# Reshaping a minibinder against Malacoplasma peptide deformylase

The surface in question belongs to peptide deformylase from Malacoplasma, an enzyme that removes the formyl group from newly made proteins. Here, loops rich in glycine and charged residues run alongside short stretches of strand and helix that carry hydrophobic side chains.

Target sequence: MFKKLDPSPKWIVYDNNPVMHKPIEDVVFPLTKEDEHVISQMLSYVDASYEGEADKYDIRAGIGIAAIQLGCPKKIIYIHLDDKNGEHKYLMANPKIIKESTSKMYLKNGEGCLSVKKDHKGLSIRKSIVWVKGIDLFTNKEIEVKATDLLAACFQHEVDHNNNKFYYNRINESDPYYVEKNWEEI

Starting binder, 64 residues: RRPPSSFERAAARSLLRKAERAGASRRGDPDNPRDRAVLERARRQLRYVPDDEFQAAVRELNRD

The two are predicted to dock like this:
């Protein structure tokens, strides 16, 4: 059972901590009490932002989180955001991108990460469409999600954490703002 | 202070869209109490963001 907690900025592990580079394991069922606690933290942190309470808890506003950002090296992600296509809420174990478009996109204002204190300038280049398969931890059933637009960027961002990658690993090193005309700007 | 990321801007827009689904004005009407409350919460959540950037994010939502 997942509990509502009061989120804290002290929960976040940053990219310079060696734990962020440890091998990240698949979730094994049934969930342990430690797994449930980390999930409760993930839900509480992102949902405080979704409800407009990030300031109340002095946390950075965000739309997604991976368990490793809380020091748990297991493949768990939580995304909660609204975009032009509606509300998107996904708590997923063992998420895997099983298909992706050849077309690419980037977010106009770049990306940021709860675990990166000094923002890196540049545009993270993403696939425009991804299909993500995993276990929905709200229902304990397998799901497959076709993601576009902001949701696609967010899924790729959070799945990258499971592979020890940060958004700046997706920025062109020689020209951080390099784009091609056929890439979509979101 | 630094400009908000696309993800921080998205968090503010989520608040505005949530109010819209709950029956508030789609365009953030300051005379509508639900819209005003949501805008105030979003502004506090992004208090480190310059006002011109916050207003740009609100305008971007209303452009849809």
């Amino acid at each position: 059972m997942f509990k509502k907690l009061d989120p804290s900025p002290k929960w976040i592990v940053y990219d310079n901590n060696p734990v962020m580079h440890k091998p990240i394991e698949d979730v094994v069922f049934p969930l342990t009490k430690e797994d449930e606690h980390v999930i409760s933290q993930m839900l509480s942190y992102v949902d405080a932002s979704y409800e407009g309470e990030a300031d109340k808890y002095d946390i950075r506003a965000g739309i997604g989180i991976a368990a490793i950002q809380l020091g748990c090296p297991k493949k768990i992600i939580y995304i909660h955001l609204d975009d032009k296509n509606g509300e998107h809420k996904y708590l997923m174990a063992n998420p895997k991108i099983i298909k992706e478009s050849t077309s690419k996109m980037y977010l106009k204002n770049g990306e940021g990460c709860l675990s990166v204190k000094k923002d890196h300038k540049g545009l993270s280049i993403r696939k425009s469409i991804v299909w993500v398969k995993g276990i929905d931890l709200f229902t304990n059933k397998e799901i497959e999600v076709k993601a576009t637009d902001l949701l696609a960027a967010c899924f790729q961002h959070e799945v990258d954490h499971n592979n020890n990658k940060f958004y700046y690993n997706r920025i062109n090193e020689s020209d951080p703002y390099y784009v091609e005309k056929n890439w979509e700007e979101i | 202070r630094r400009p908000p990321s696309s993800f921080e801007r998205a968090a503010a827009r989520s608040l505005l869209r949530k109010a819209e689904r709950a029956g508030a004005s789609r365009r953030g009407d300051p005379d509508n109490p639900r819209d005003r409350a949501v805008l105030e919460r979003a502004r506090r959540q992004l208090r480190y963001v310059p006002d011109d950037e916050f207003q740009a994010a609100v305008r971007e939502l209303n452009r849809d």

Every structure and outcome below comes from computational prediction, with nothing measured. Each round makes substitutions in the binder and compares the result with the baseline, the best design so far. The starting design has no reliably modelled position on the target.

## Round 1: R2L+F7S

What happens with leucine in the binder's opening loop and serine in its first helix? The modelled interface deteriorates. Neither version docks convincingly, so contacts cannot explain the difference, and the start remains the baseline.

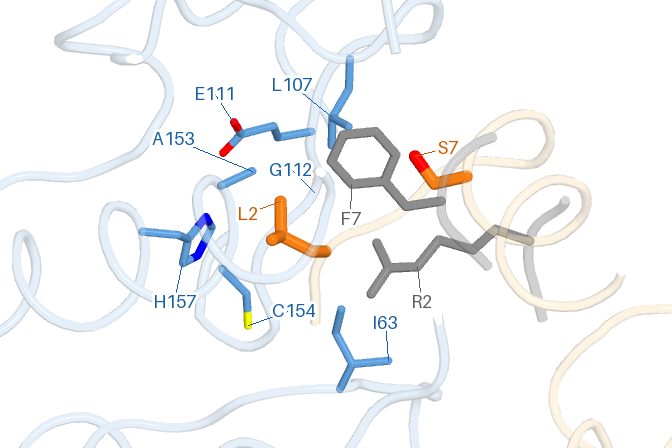
R2L+F7S near target I63, L107 and H157, with the old binder laid onto the new pose; old side chains are gray, new ones orange and target residues blue. Only one of the repeated predictions is pictured each time, with dashes for its possible hydrogen bonds; the text goes by what most predictions agree on, which may be fewer bonds.

## Round 2: F7S

How does the serine fare alone? Again the modelled interface deteriorates, and the substitution is dropped. Losing a large aromatic ring plausibly costs hydrophobic contact, though both poses are too uncertain to show where.

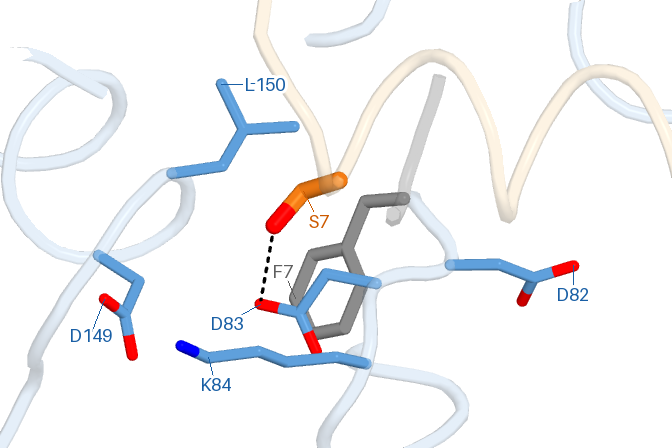
F7S near target D82, K84 and L150, with the old binder laid onto the new pose.

## Round 3: A10V+R17K+R44Q

What about a valine and a lysine in the first helix, with a glutamine in the second? The modelled interface deteriorates. With no dependable pose before or after, the cause stays open and the baseline stands.

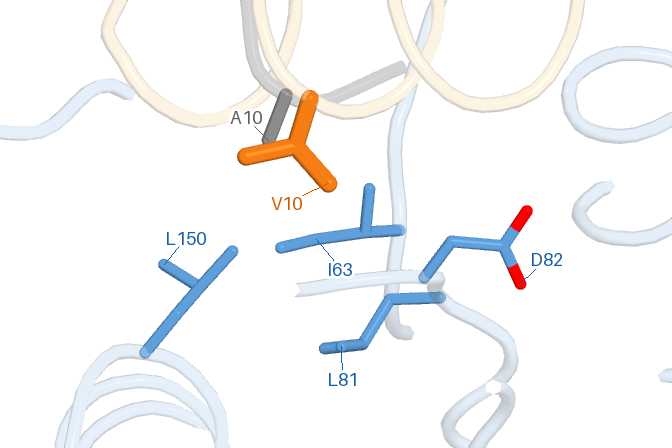
A10V beside target I63, L81, D82 and L150.

## Round 4: S5D

What does a negative charge just before the first helix do? It improves the modelled interface and becomes the baseline. The binder now has a well-defined pose, in which D5 forms a salt bridge with the target's R60 and rests against its G112. That charge pairing probably helps place the binder, despite the like charge of target D119 nearby.

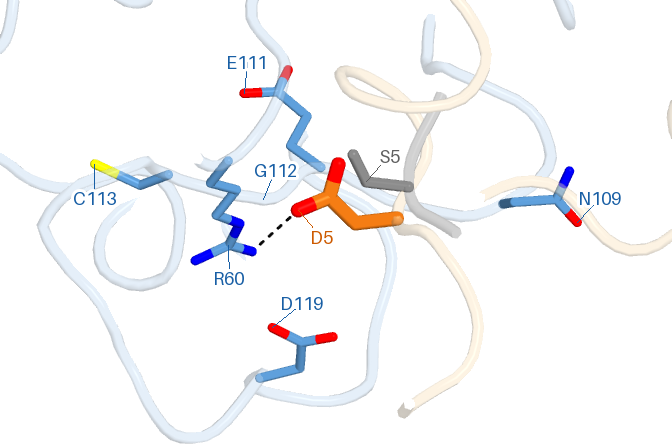
S5D among target R60, E111, G112 and D119.

## Round 5: K18R+R47G+Y48W

How does arginine in the first helix combine with glycine and tryptophan in the loop after the second? The modelled interface deteriorates, so none is kept. In the baseline, binder K18 pairs with target E51, binder R47 pairs with target D55, and binder Y48 touches target A61. The variant has no trustworthy pose, and the three effects cannot be separated.

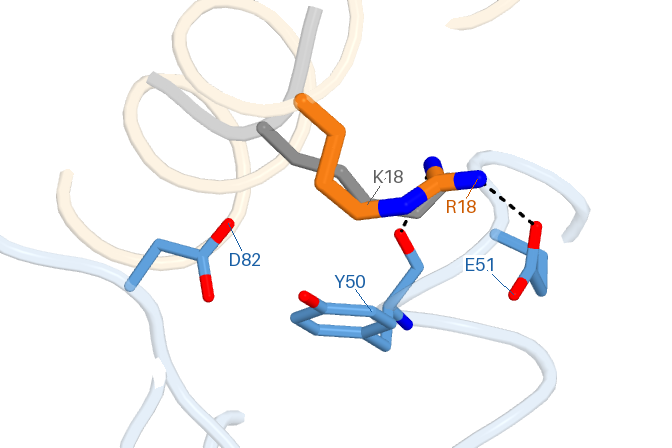
K18R beside target Y50, E51 and D82.

## Round 6: E8W+S14V+K18W

What if three polar residues of the first helix turn hydrophobic? The modelled interface deteriorates sharply, leaving the baseline unchanged and the variant's placement uncertain. Binder E8 and K18 form salt bridges with target R60 and E51 respectively, while binder S14 hydrogen-bonds to the backbone of target D82. The replacements cannot reproduce that chemistry, a likely reason for the drop.

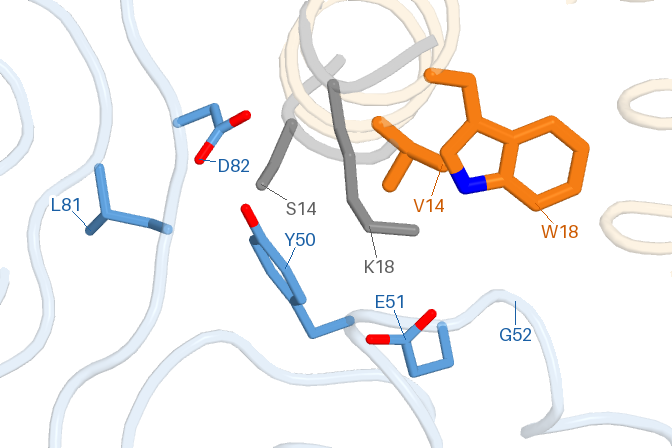
K18W and S14V near target Y50, E51, L81 and D82, with the variant laid onto the earlier pose.

## Round 7: A10G+K18R+Q45K

Where do glycine and arginine in the first helix, plus lysine in the second, lead? The modelled interface improves, and all three join the baseline.

Binder R18 keeps lysine's salt bridge with target E51, adds a hydrogen bond to the backbone of target Y50 and reaches target D82, as suits arginine's broad, donor-rich tip. Binder G10 only grazes target I63 and L150, which alanine contacted, and binder K45 stays against target G52 but loses glutamine's hydrogen bond to the target's E51 backbone.

Elsewhere, binder S6 gains a backbone hydrogen bond with target G110, binder F7 reaches target A153, and binder D5 no longer sits close to target D119. The helix may be seated better, but no single substitution can take the credit.

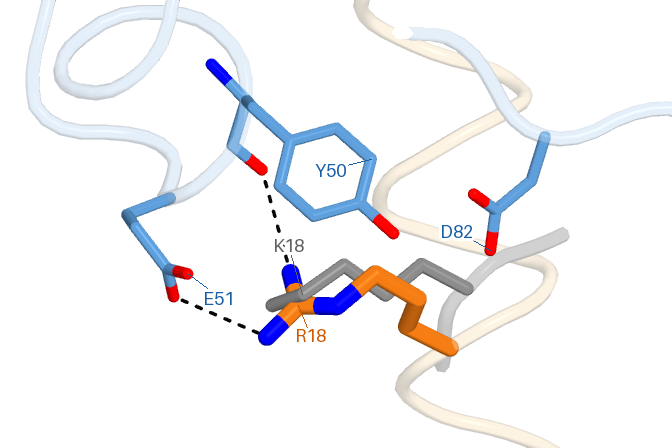
K18R with target Y50, E51 and D82.

## Round 8: R26P+A57I

What comes of proline in a loop and isoleucine in the third helix? The modelled interface improves, making this the baseline. Neither position steadily contacts the target before or after, so any effect is presumably indirect. Binder S6, R17 and Y48 gain interactions with target N109, K84 and D55 respectively, while binder A11 loses its close contact with target G62.

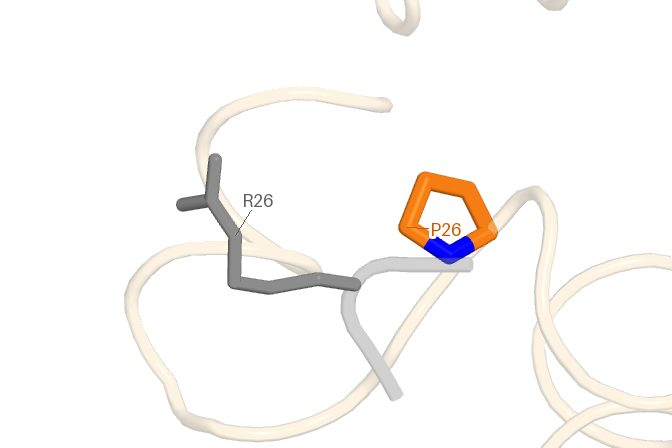
R26P, with the old binder laid onto the new pose and no target residue close enough to draw.

## Round 9: S6N+E8G+K45R

How do asparagine and glycine early in the first helix fare alongside arginine in the second? The modelled interface deteriorates greatly, and the set is discarded. Baseline S6 hydrogen-bonds to the target backbone at N109 and G110, E8 pairs with target R60, and K45 touches target G52. Asparagine may fit the serine's space poorly, and glycine cannot form a salt bridge, but the variant's pose is too doubtful to confirm either explanation.

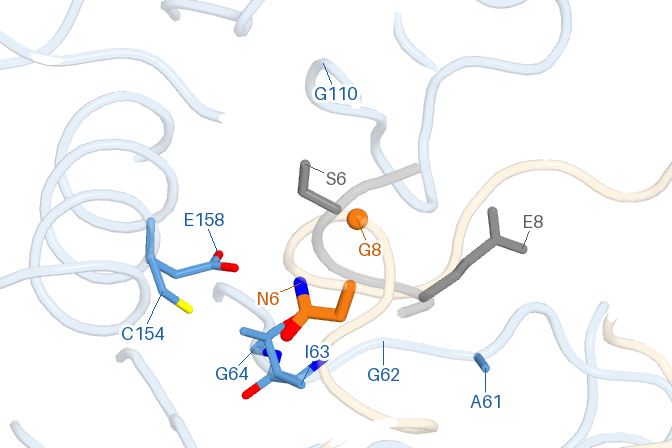
S6N and E8G near target A61, G62 and G110, with the variant laid onto the earlier pose.

## Round 10: A11K+R17I+R47V

What follows from adding a lysine and swapping two arginines for branched side chains? A large deterioration of the modelled interface, with no clear docking and no change of baseline. Binder A11 lies just off target S49, A61, G62 and I63, where lysine may lack room. Isoleucine also removes the charge that binder R17 holds beside target D82 and D83. Binder R47 bonds to target D55 through its backbone, so valine's effect is harder to read.

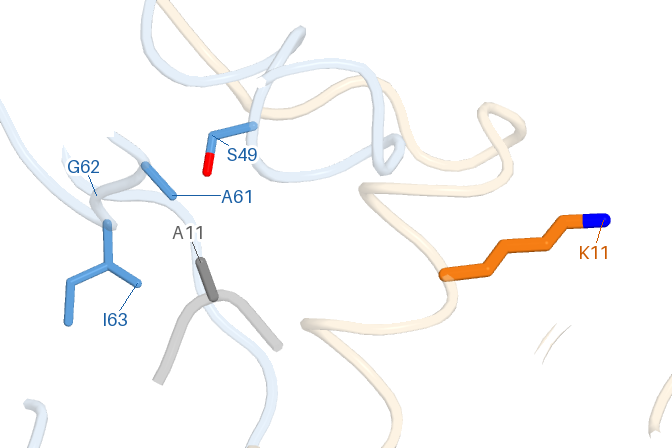
A11K near target S49, A61, G62 and I63, with the variant laid onto the earlier pose.

## Round 11: D5V+F7L+S14F

What do valine, leucine and phenylalanine do in and just before the first helix? The modelled interface deteriorates badly, and the baseline stays. Binder F7 normally nestles among target I63, L107, E111, L150, A153, C154 and H157, a largely hydrophobic pocket that leucine may fill less well. The variant, which cannot be placed reliably, also gives up the groups linking binder D5 to target R60 and binder S14 to target D82.

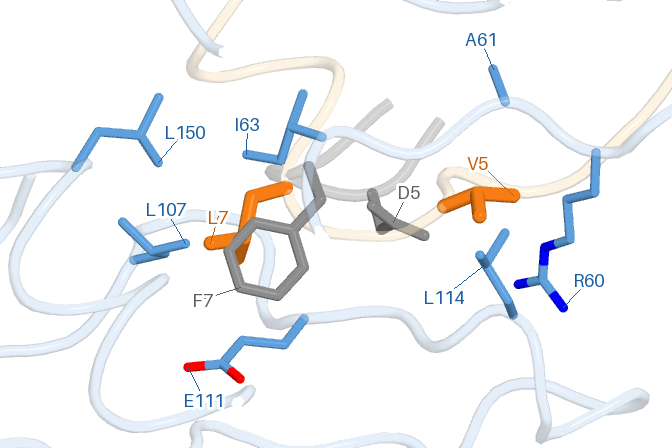
F7L and D5V near target R60, I63, L107 and L150.

## Round 12: R2W+A11V+R21L

What if two other arginines become hydrophobic and A11 grows a branch? The modelled interface deteriorates steeply, so these are left behind. Binder R2 has a salt bridge with target D119, though it also sits near the positive target R60, and binder R21 pairs with target D82. Lost charges or crowding at binder position 11 could explain why the pose becomes uncertain.

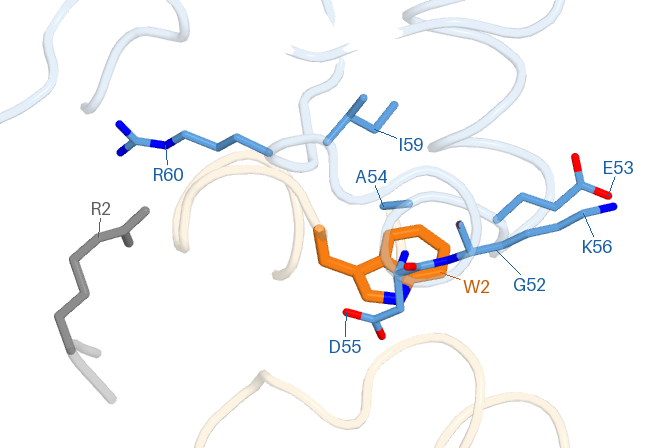
R2W near target D55, K56 and R60, with the variant laid onto the earlier pose.

## Round 13: F7L+Y48F

What is the effect of trimming two aromatic side chains? The modelled interface deteriorates by a wide margin, and neither change survives. Leucine again replaces the ring in the binder's pocket-filling position, while phenylalanine removes the hydroxyl of binder Y48, which lies against target A54, D55 and A61. The pose is no longer dependable. Every change tried at position 7 has accompanied a decline, suggesting the ring matters, although Y48F may contribute.

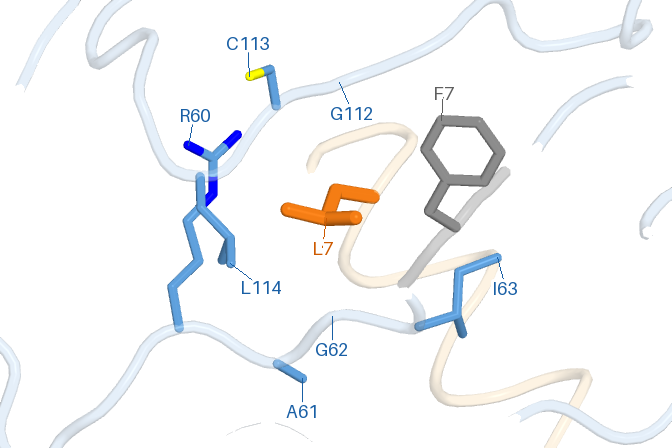
F7L near target R60, A61, G62 and I63.

## Round 14: P4L+G28F+R47G

How do three loop substitutions play out? The modelled interface improves, and the baseline takes all three. Binder L4 only brushes target N109, as proline did, and position 28 remains without steady contact. Binder G47 retains the backbone hydrogen bond to target D55, which needs no side chain.

Binder A11 regains target G62, while binder E8 and R9 lose contact with target A61 and N109 respectively. These shifts do not clearly explain the gain. Since R47G and K18R now both appear in improved designs, suspicion for round 5 falls on Y48W, though the background differs.

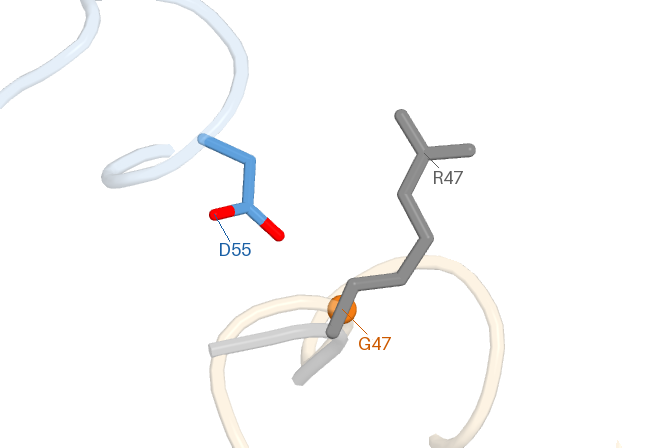
R47G beside target D55.

## Round 15: E20R+A24G

What about a charge reversal in the first helix and glycine in the following loop? The modelled interface improves, giving a new baseline. Neither position has a lasting target contact in either version. Binder R2 even loses its salt bridge with target D119, and binder S14 its contact with target Y50, so the contacts leave the gain unexplained.

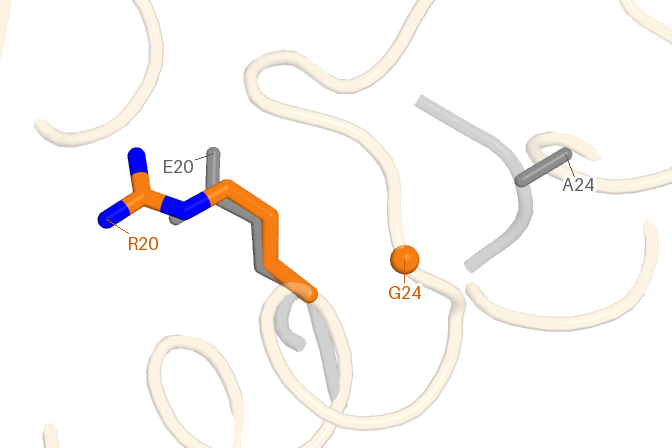
E20R and A24G, with no target residue close enough to draw.

## Round 16: G10Y

What does tyrosine do in place of the first helix's glycine? The modelled interface deteriorates, and glycine stays. Binder Y10 presses against target L150, which glycine only skims, but binder F7 loses target A153 and binder R18 loses a hydrogen bond to target Y50. The bulky ring probably nudges the helix out of place.

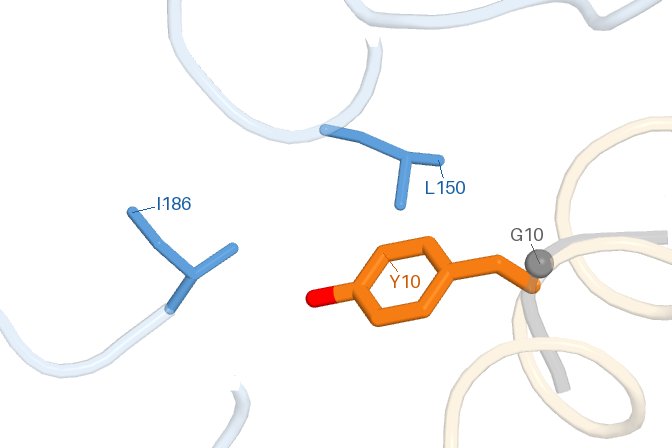
G10Y beside target L150 and I186.

## What the target wants

The best design is that of round 15, with a confidently predicted interface far better than the start's. It carries P4L+S5D+A10G+K18R+E20R+A24G+R26P+G28F+Q45K+R47G+A57I.

Final binder: RRPLDSFERGAARSLLRRARRAGGSPRFDPDNPRDRAVLERARRKLGYVPDDEFQAIVRELNRD

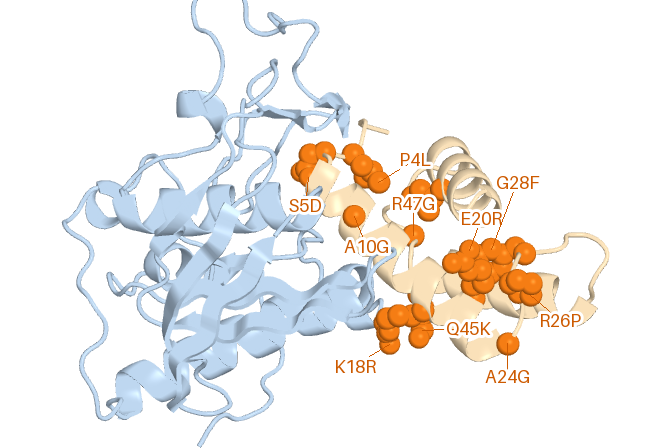
The final complex, with the target pale blue, the binder pale orange and side chains that differ from the start as orange spheres.

The predictions favor a first helix anchored by binder F7 in the pocket around target I63, L107 and L150. Acidic binder residues D5 and E8 complement target R60, with S5D the only improvement traced to a single substitution. Small polar side chains at binder positions 6 and 14 bond to the target backbone at N109 and G110, and at D82, respectively.

Farther along, the models favor arginine at binder positions 17, 18 and 21, facing the acidic surface of target E51, D82 and D83. Binder K45 touches target G52, while binder G47 and Y48 hold target D55 through their backbones, with the tyrosine also lying against target A54 and A61.

The predictions argue against shrinking binder F7, adding bulk at positions 10 or 11, replacing Y48, or trading the helix's polar contacts for hydrophobic side chains. Most of those changes were tested in combination, so the overall pattern is firmer than the verdict on any one position.